A histidine on a strand of the target marks this site, together with a helix that presents a valine and a glutamine. The target is the CRISPR-associated protein Csx16 from Betaproteobacteria, and the binder is an antibody Fv.

Target sequence: MKTYLITRHPGAVAWFQQQGIQIDQHLPHLNAAQIAPQDKVYGSLPIHLAAQICAIGAEYWHLSLDMPPQLRGQELSATQLNTINARLERFVVTSP

Starting design: VH: EVQLQQSGPELEKPGASVKISCKASGYDFTDYNMNWVKQSNGKSLEWIGNIYPLFALPSYNQKFKGRATLTVDKSSSTAYMQLKSLTSEDSAVYYCARSKVFRLNLEYWGQGTTLTVSS VL: DIQMTQSPASLSASVGETVTITCRASKNVKNRLAWYQQKQGKSPQLLVYNADKLAEGVPSRFSGSGSGTQFSLKINSLQPEDFGSYYCQHYLNLPLTFGGGTKLEIK

Computed backbone of the complex, before any changes:
């Protein structure tokens, strides 16, 4: 079992560092060929990539944010992410 | 084989700046944090900060914020620490040290760079 | 910032003895604790990470234990090459902080 963080956002990387969560590898982009069954994937993936992760048999853990409109489109620091309730939620995503 | 090769000893006057380099080999430079540690009087260890080379993303100990600057050159796999407004209290041995991005124990250390600040 | 208090500051022991060095954190650091050995004139080297995991190539006479706020490094059957200084360090969060060190001298 390996644990991945998939993100291009420096603030997210900093946020995860503060949480003390075990991450084996950070990747800026999903490479599904690297993901094995029972791996963990953290990130803010588009729904179809989250479905792909789940179809492989890996866990998908979403970095969920309560994003107010005035902050949309901004690169947020780890401190700012905490102010908008950054949290990890597991989802199982499937395609019909 | 992981190796961290630091630049040589520095002698500076108070008020000057210094830039110390740390060249990494034997691993993918962008996959790991580079940390900087000060050792004073051959005893006390203090973490200065680290940098994640993929994003050139630094984090600093508040004690050194504003005086220390951490940078990287990805093409040469080299990390740099610049320290400005030097005083005699900055006389110490400075180490670079590699850690994982999310497990921050210091796995591999450079050989150290001695900085002497005297008038 | 999390303060790391290390004891003793110095220790003398004979070859073959068992010694224990302790480290206390001012806040719960879970298992995010490392131990380093620094021989005279050399860089520190990682001995233990995650409180009780031996780094690659570290002899099994070294062992770490503890969690939360209280941690120990034990050296069984002390060898002449174990002379030097030992440091604990937490890495729960930033900044990383070190204990004050323990100088181990062989009688």
């Amino acid at each position: 079992m390996k644990t991945y963080l998939i993100t291009r956002h420096p603030g997210a990387v900093a946020w995860f560092q503060q949480q003390g969560i075990q991450i084996d590898q950070h990747l800026p982009h999903l490479n599904a060929a690297q993901i094995a069954p029972q791996d963990k994937v953290y990130g803010s993936l588009p729904i179809h990539l989250a479905a792909q992760i789940c179809a492989i048999g890996a866990e998908y853990w979403h970095l969920s944010l309560d994003m107010p409109p005035q902050l949309r489109g901004q690169e947020l620091s780890a401190t700012q992410l905490n102010t908008i309730n950054a949290r990890l939620e597991r989802f199982v995503v499937t395609s019909p | 084989e992981v190796q961290l090769q630091q630049s040589g000893p520095e002698l500076e006057k108070p008020g000057a700046s210094v830039k110390i380099s740390c060249k990494a080999s034997g691993y993918d430079f962008t996959d790991y944090n580079m940390n900087w540690v000060k050792q004073s009087n051959g005893k006390s260890l203090e973490w200065i900060g680290n940098i994640y080379p993929l994003f050139a993303l630094p984090s600093y100990n508040q004690k050194f914020k504003g005086r220390a600057t951490l940078t990287v050159d990805k093409s040469s796999s080299t990390a740099y620490m610049q320290l400005k407004s030097l005083t005699s209290e900055d006389s110490a041995v400075y180490y670079c040290a590699r850690s994982k991005v999310f497990r921050l124990n210091l796995e591999y250390w450079g050989q150290g760079t001695t900085l002497t600040v005297s008038s | 910032d999390i303060q790391m208090t290390q004891s003793p500051a110095s220790l003398s022991a004979s070859v073959g003895e068992t010694v224990t060095i302790t480290c206390r954190a001012s806040k719960n650091v879970k298992n995010r604790l490392a131990w380093y050995q620094q021989k005279q004139g050399k860089s520190p080297q990682l001995l233990v990470y995650n409180a009780d995991k031996l780094a690659e190539g570290v002899p099994s006479r070294f062992s770490g234990s503890g969690s939360g706020t209280q941690f120990s490094l034990k050296i069984n059957s002390l060898q002449p090459e174990d002379f030097g200084s030992y440091y604990c360090q937490h890495y729960l969060n930033l900044p990383l902080t070190f204990g004050g060190g323990t100088k181990l001298e062989i009688k």

Numbering is sequential along each chain, not by an antibody scheme, and residues without a chain label are the target's. All structures here are predicted, and every outcome comes from comparing computed interfaces, not from measurement.

At the start, heavy-chain Y52 in CDR-H2 hydrogen-bonds to that histidine, H26, while heavy-chain F55 and L57 cover P10. In CDR-H3, heavy-chain V101 and F102 meet the helix at Q17.

## Mutant 1

Heavy-chain L54W + F55N replaces a leucine that grazes H26 and P28 and a phenylalanine that rests on R8, P10, V13 and H26. The mutant ranks worse than the starting design, which remains the current lead. It cannot be placed reliably on the target, so losing the phenyl ring is only a plausible cause.

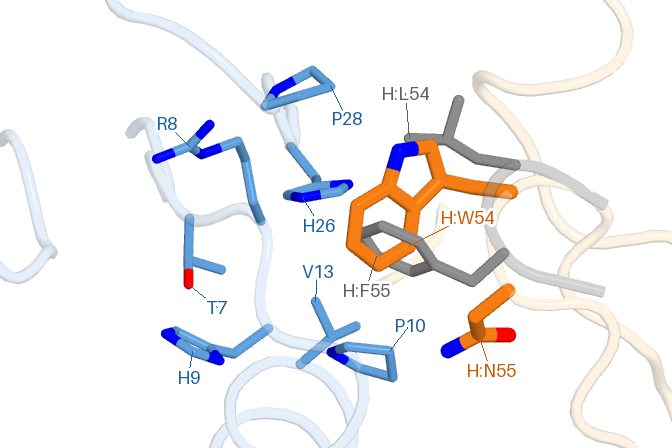
Heavy-chain L54W + F55N near R8, P10, V13, H26 and P28, with old side chains gray, new ones orange and target residues blue. In every panel, a dashed line is a polar contact in that particular model; the discussion ignores those that don't recur across predictions.

## Mutant 2

Light-chain L92K + L94F changes two CDR-L3 leucines, neither in steady contact with the target. The pair ranks better and becomes the current lead. The phenylalanine lies against Q17 and Q18, the lysine brushes G20, and heavy-chain F102 gains H26. Flat rings stack well on glutamine amides, which may explain the gain, though neither substitution is tested alone.

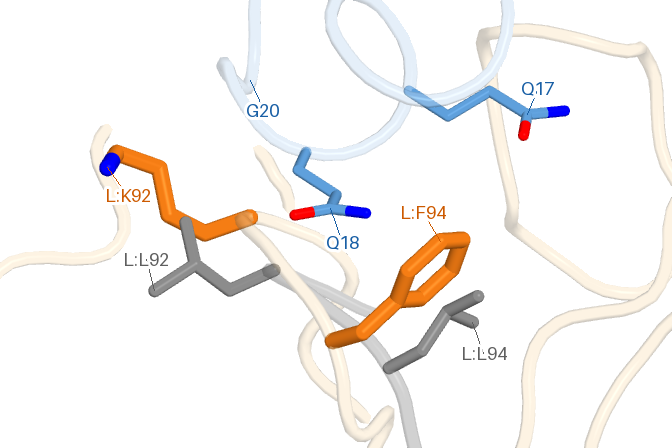
Light-chain L92K + L94F with Q17, Q18 and G20.

## Mutant 3

Heavy-chain F55Y + light-chain K92H adds a hydroxyl to the ring covering R8, P10, V13 and H26, and swaps the lysine beside G20. The result ranks worse. The tyrosine keeps P10 and H26 but loses R8 and V13, while the new histidine still skims G20. Accommodating the hydroxyl may shift the ring.

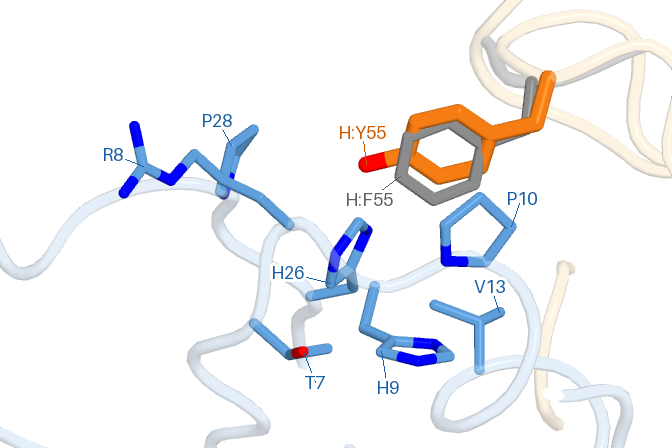
Heavy-chain F55Y among R8, P10, V13 and H26.

## Mutant 4

In heavy-chain S59Y + light-chain R32Y, the outgoing serine lightly touches Q17, and the CDR-L1 arginine hydrogen-bonds to the G20 backbone. This ranks worse than the current lead. Light-chain Y32 preserves that bond and heavy-chain Y59 grazes Q18. Elsewhere, heavy-chain L57 loses V13, heavy-chain F102 loses H26 and light-chain F94 loses Q18, suggesting that the new rings nudge the whole interface.

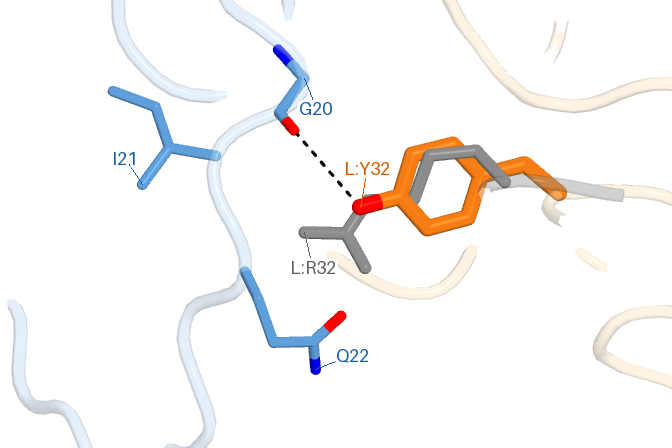
Light-chain R32Y beside G20, I21 and Q22.

## Mutant 5

Light-chain N50Y + F94L alters a CDR-L2 asparagine with no stable contact and the ring on Q17 and Q18. It ranks worse. The tyrosine just reaches Q22, the leucine finds no steady partner, and heavy-chain F102 loses V13 and H26. As in the starting design, leucine seems unable to cover the glutamines.

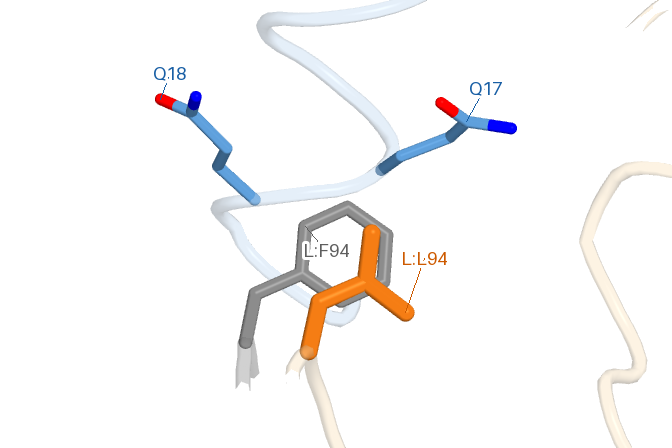
Light-chain F94L with Q17 and Q18.

## Mutant 6

Heavy-chain Y52F + V101S changes the tyrosine that sits on V13 and H26 and hydrogen-bonds to the latter, along with the valine whose backbone bonds to Q17. The mutant ranks far worse, and its position on the target is uncertain. Removing the tyrosine hydroxyl probably costs the H26 bond, but trading valine for a small polar residue could also matter.

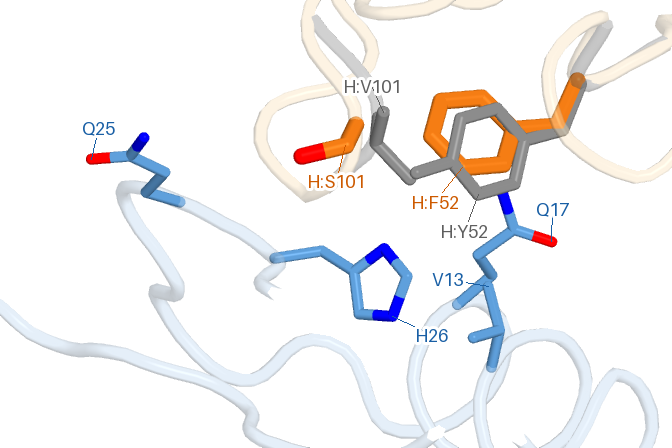
Heavy-chain Y52F + V101S, laid onto the earlier design's pose, near V13, Q17 and H26.

## Mutant 7

Heavy-chain N33S + F102G replaces a CDR-H1 asparagine that brushes Q17 and the ring nestled among L5, V13, F16, Q17, I23 and H26. It ranks far worse, with no dependable model of the complex. Glycine would leave this largely hydrophobic patch uncovered and loosen the loop, making it the likelier cause.

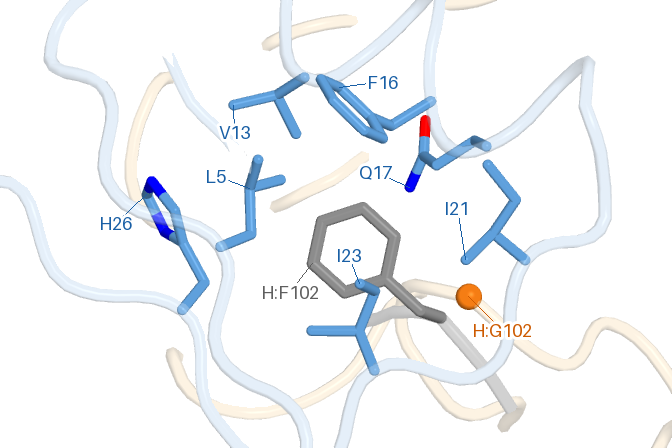
Heavy-chain F102G among L5, V13, F16, Q17, I23 and H26.

## Mutant 8

Heavy-chain Y52R + F102H exchanges both the tyrosine on V13 and H26 and the phenylalanine in the patch around F16. The combination ranks far worse. No trustworthy contacts emerge, but both replacements are more polar and presumably suit these nonpolar surfaces poorly.

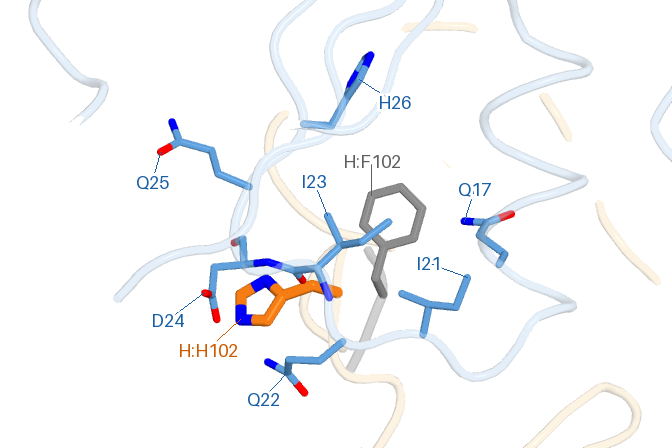
Heavy-chain F102H, laid onto the earlier design's pose, near Q17, I23 and H26.

## Mutant 9

Heavy-chain S59Y + F102H changes the serine bordering Q17 and the ring on the F16 patch, leaving heavy-chain Y52 intact. This too ranks far worse, and the prediction settles on no clear arrangement. Histidine may be too polar for the patch, although the tyrosine substitution also appears in the worse-ranked mutant 4.

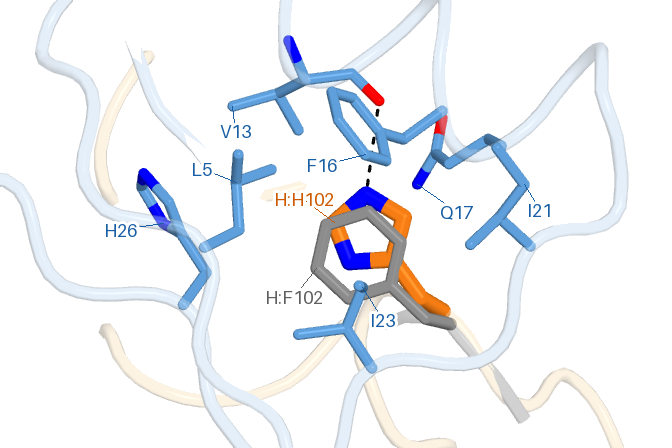
Heavy-chain F102H with L5, V13, F16 and I23.

## Mutant 10

Heavy-chain R103K + L104N alters a CDR-H3 arginine with no lasting contact and a leucine that skims Q17. Ranking better, it becomes the current lead. Neither new residue steadily touches the target. Heavy-chain V101 even loses its bond to Q17, and heavy-chain F102 its packing against V13 and H26. The contacts do not explain this gain.

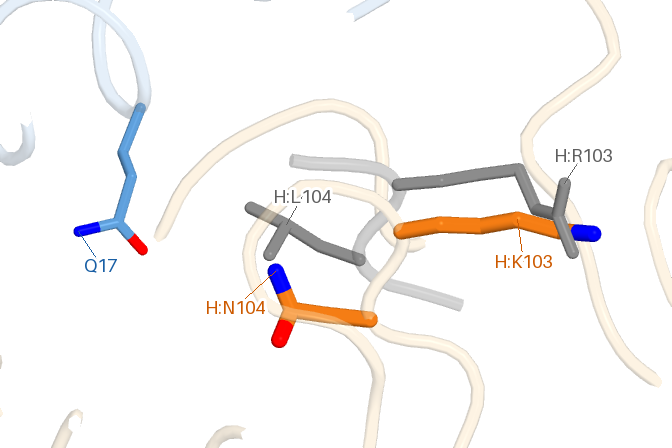
Heavy-chain R103K + L104N near Q17.

## Mutant 11

Heavy-chain V101L + light-chain K92L lengthens a valine that now only grazes V13 and Q17, and returns the lysine beside G20 to leucine. The mutant ranks better and takes over as the current lead.

Heavy-chain L101 presses against V13, Q17 and H26 and restores the backbone bond to Q17, while light-chain L92 brushes Q17 and G20. Heavy-chain L54 gains packing on P28, and light-chain R32 bonds to the G20 backbone again. The extra carbon of heavy-chain L101 probably fills space that valine cannot reach, though the light-chain substitution may contribute.

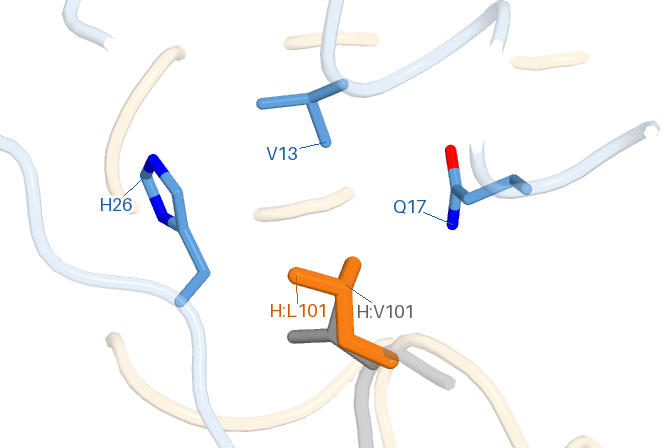
Heavy-chain V101L with V13, Q17 and H26.

## Mutant 12

Heavy-chain F55L + L101F trades residue types between the ring on R8, P10, V13 and H26 and the leucine on V13, Q17 and H26. The swap ranks far worse and yields no convincing placement. Both positions stay hydrophobic, so shape appears to matter at one or both.

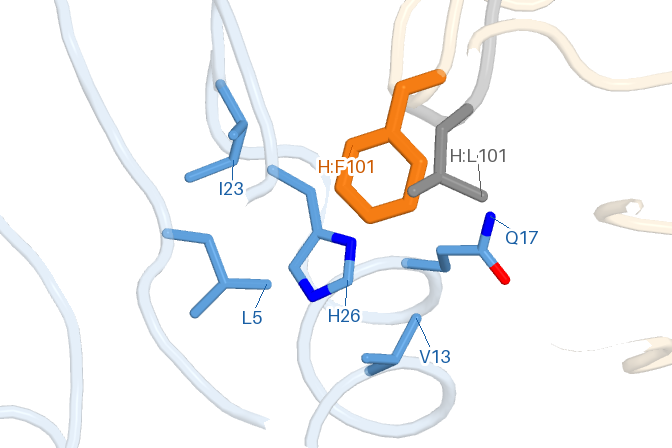
Heavy-chain L101F among L5, V13, Q17, I23 and H26.

## Mutant 13

Heavy-chain L54A + light-chain R32T shortens the leucine on P28 and the arginine bonded to the G20 backbone. It ranks worse than the current lead. Neither replacement keeps a steady contact, probably because both are too short to reach these target loops.

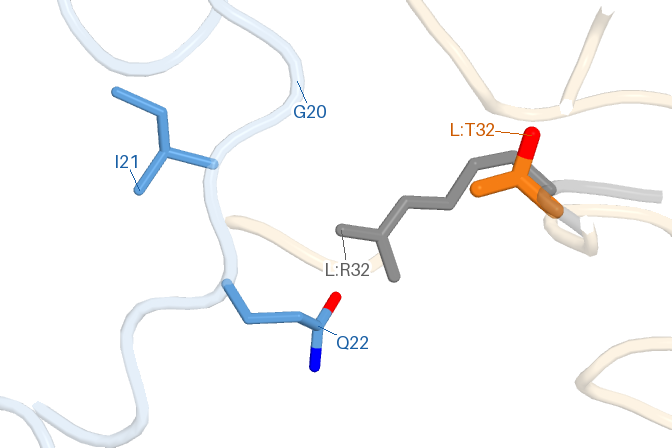
Light-chain R32T beside G20, I21 and Q22.

## Mutant 14

Heavy-chain Y52T + S59N replaces the tyrosine on V13 and H26 and a serine that now lacks steady contact. The result ranks far worse. The threonine hydrogen-bonds to Q17 instead of H26, and the asparagine grazes Q17 and Q18. Heavy-chain L54, F55 and L57 lose P28, R8 and V13 respectively, which suggests that the tyrosine helps seat all of CDR-H2.

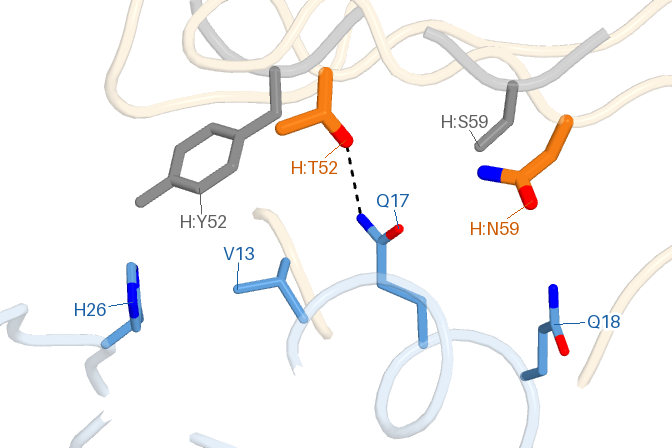
Heavy-chain Y52T + S59N with V13, Q17, Q18 and H26.

## Mutant 15

Heavy-chain L101V + N105A trims the leucine on V13, Q17 and H26 and an asparagine with no regular target contact. This pair ranks far worse. Valine keeps the backbone bond to Q17 but not the packing. Heavy-chain K103 now lies against G20, while light-chain R32 loses its bond there. The result fits a need for leucine's reach, although the alanine could also reshape the loop.

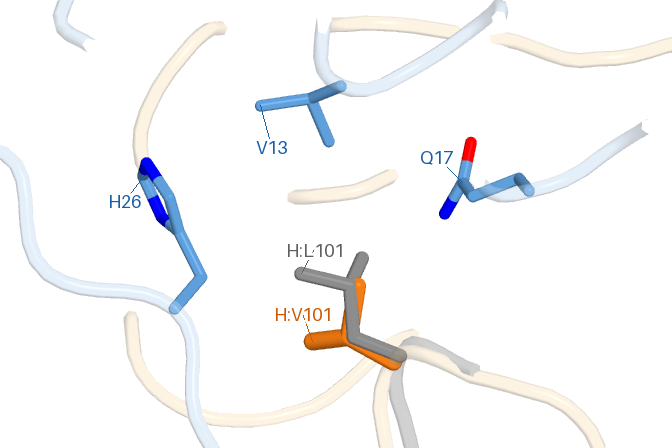
Heavy-chain L101V near V13, Q17 and H26.

## Mutant 16

Heavy-chain L101Y + light-chain L92A changes the leucine on V13, Q17 and H26 and the one skimming Q17 and G20. It ranks far worse, with a pose too uncertain to interpret. As in mutant 12, a ring at heavy-chain position 101 may be too bulky.

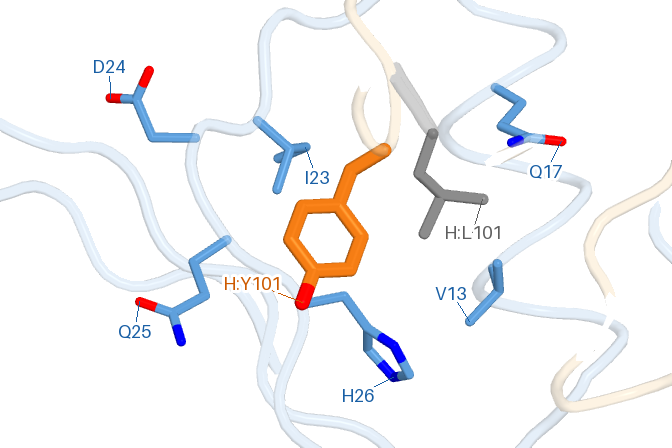
Heavy-chain L101Y with V13, Q17, I23 and H26.

## What the target wants

Mutant 11 is the best design overall, differing from the start by heavy-chain V101L + R103K + L104N and light-chain L94F. It ranks far better than the starting design, and its interface is predicted with moderate confidence.

Final design: VH: EVQLQQSGPELEKPGASVKISCKASGYDFTDYNMNWVKQSNGKSLEWIGNIYPLFALPSYNQKFKGRATLTVDKSSSTAYMQLKSLTSEDSAVYYCARSKLFKNNLEYWGQGTTLTVSS VL: DIQMTQSPASLSASVGETVTITCRASKNVKNRLAWYQQKQGKSPQLLVYNADKLAEGVPSRFSGSGSGTQFSLKINSLQPEDFGSYYCQHYLNFPLTFGGGTKLEIK

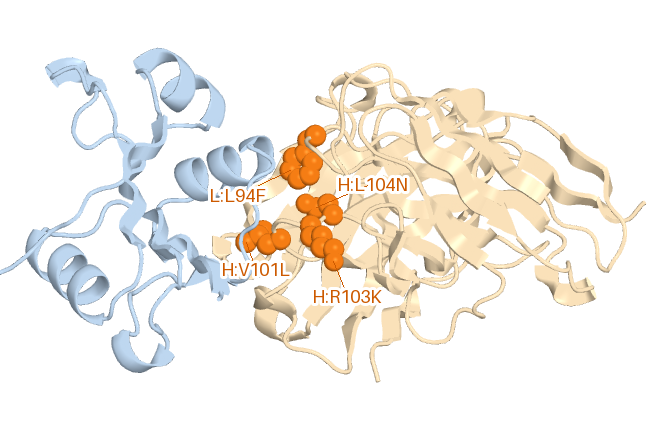
The whole final complex, target pale blue and binder pale orange, with side chains that differ from the start as orange spheres.

The predictions favor close-fitting nonpolar cover over V13, H26 and their neighbors, supported by hydrogen bonds. In CDR-H2, that means heavy-chain Y52 for its ring and its bond to H26, heavy-chain F55 across R8, P10, V13 and H26, and heavy-chain L54 and L57 reaching P28 and the helix. In CDR-H3, they favor medium-sized heavy-chain L101, with its backbone bond to Q17, beside heavy-chain F102 on L5, F16, Q17, I23 and H26. Light-chain F94 adds a flat ring against Q17, and light-chain R32 a long hydrogen-bond donor for the G20 backbone.

Because the substitutions come in pairs, each preference is an inference. With that caution, the predictions argue against replacing heavy-chain Y52 or F55, making heavy-chain F102 small or polar, giving heavy-chain position 101 a ring or a shorter side chain, and trimming the residues that reach P28 and G20.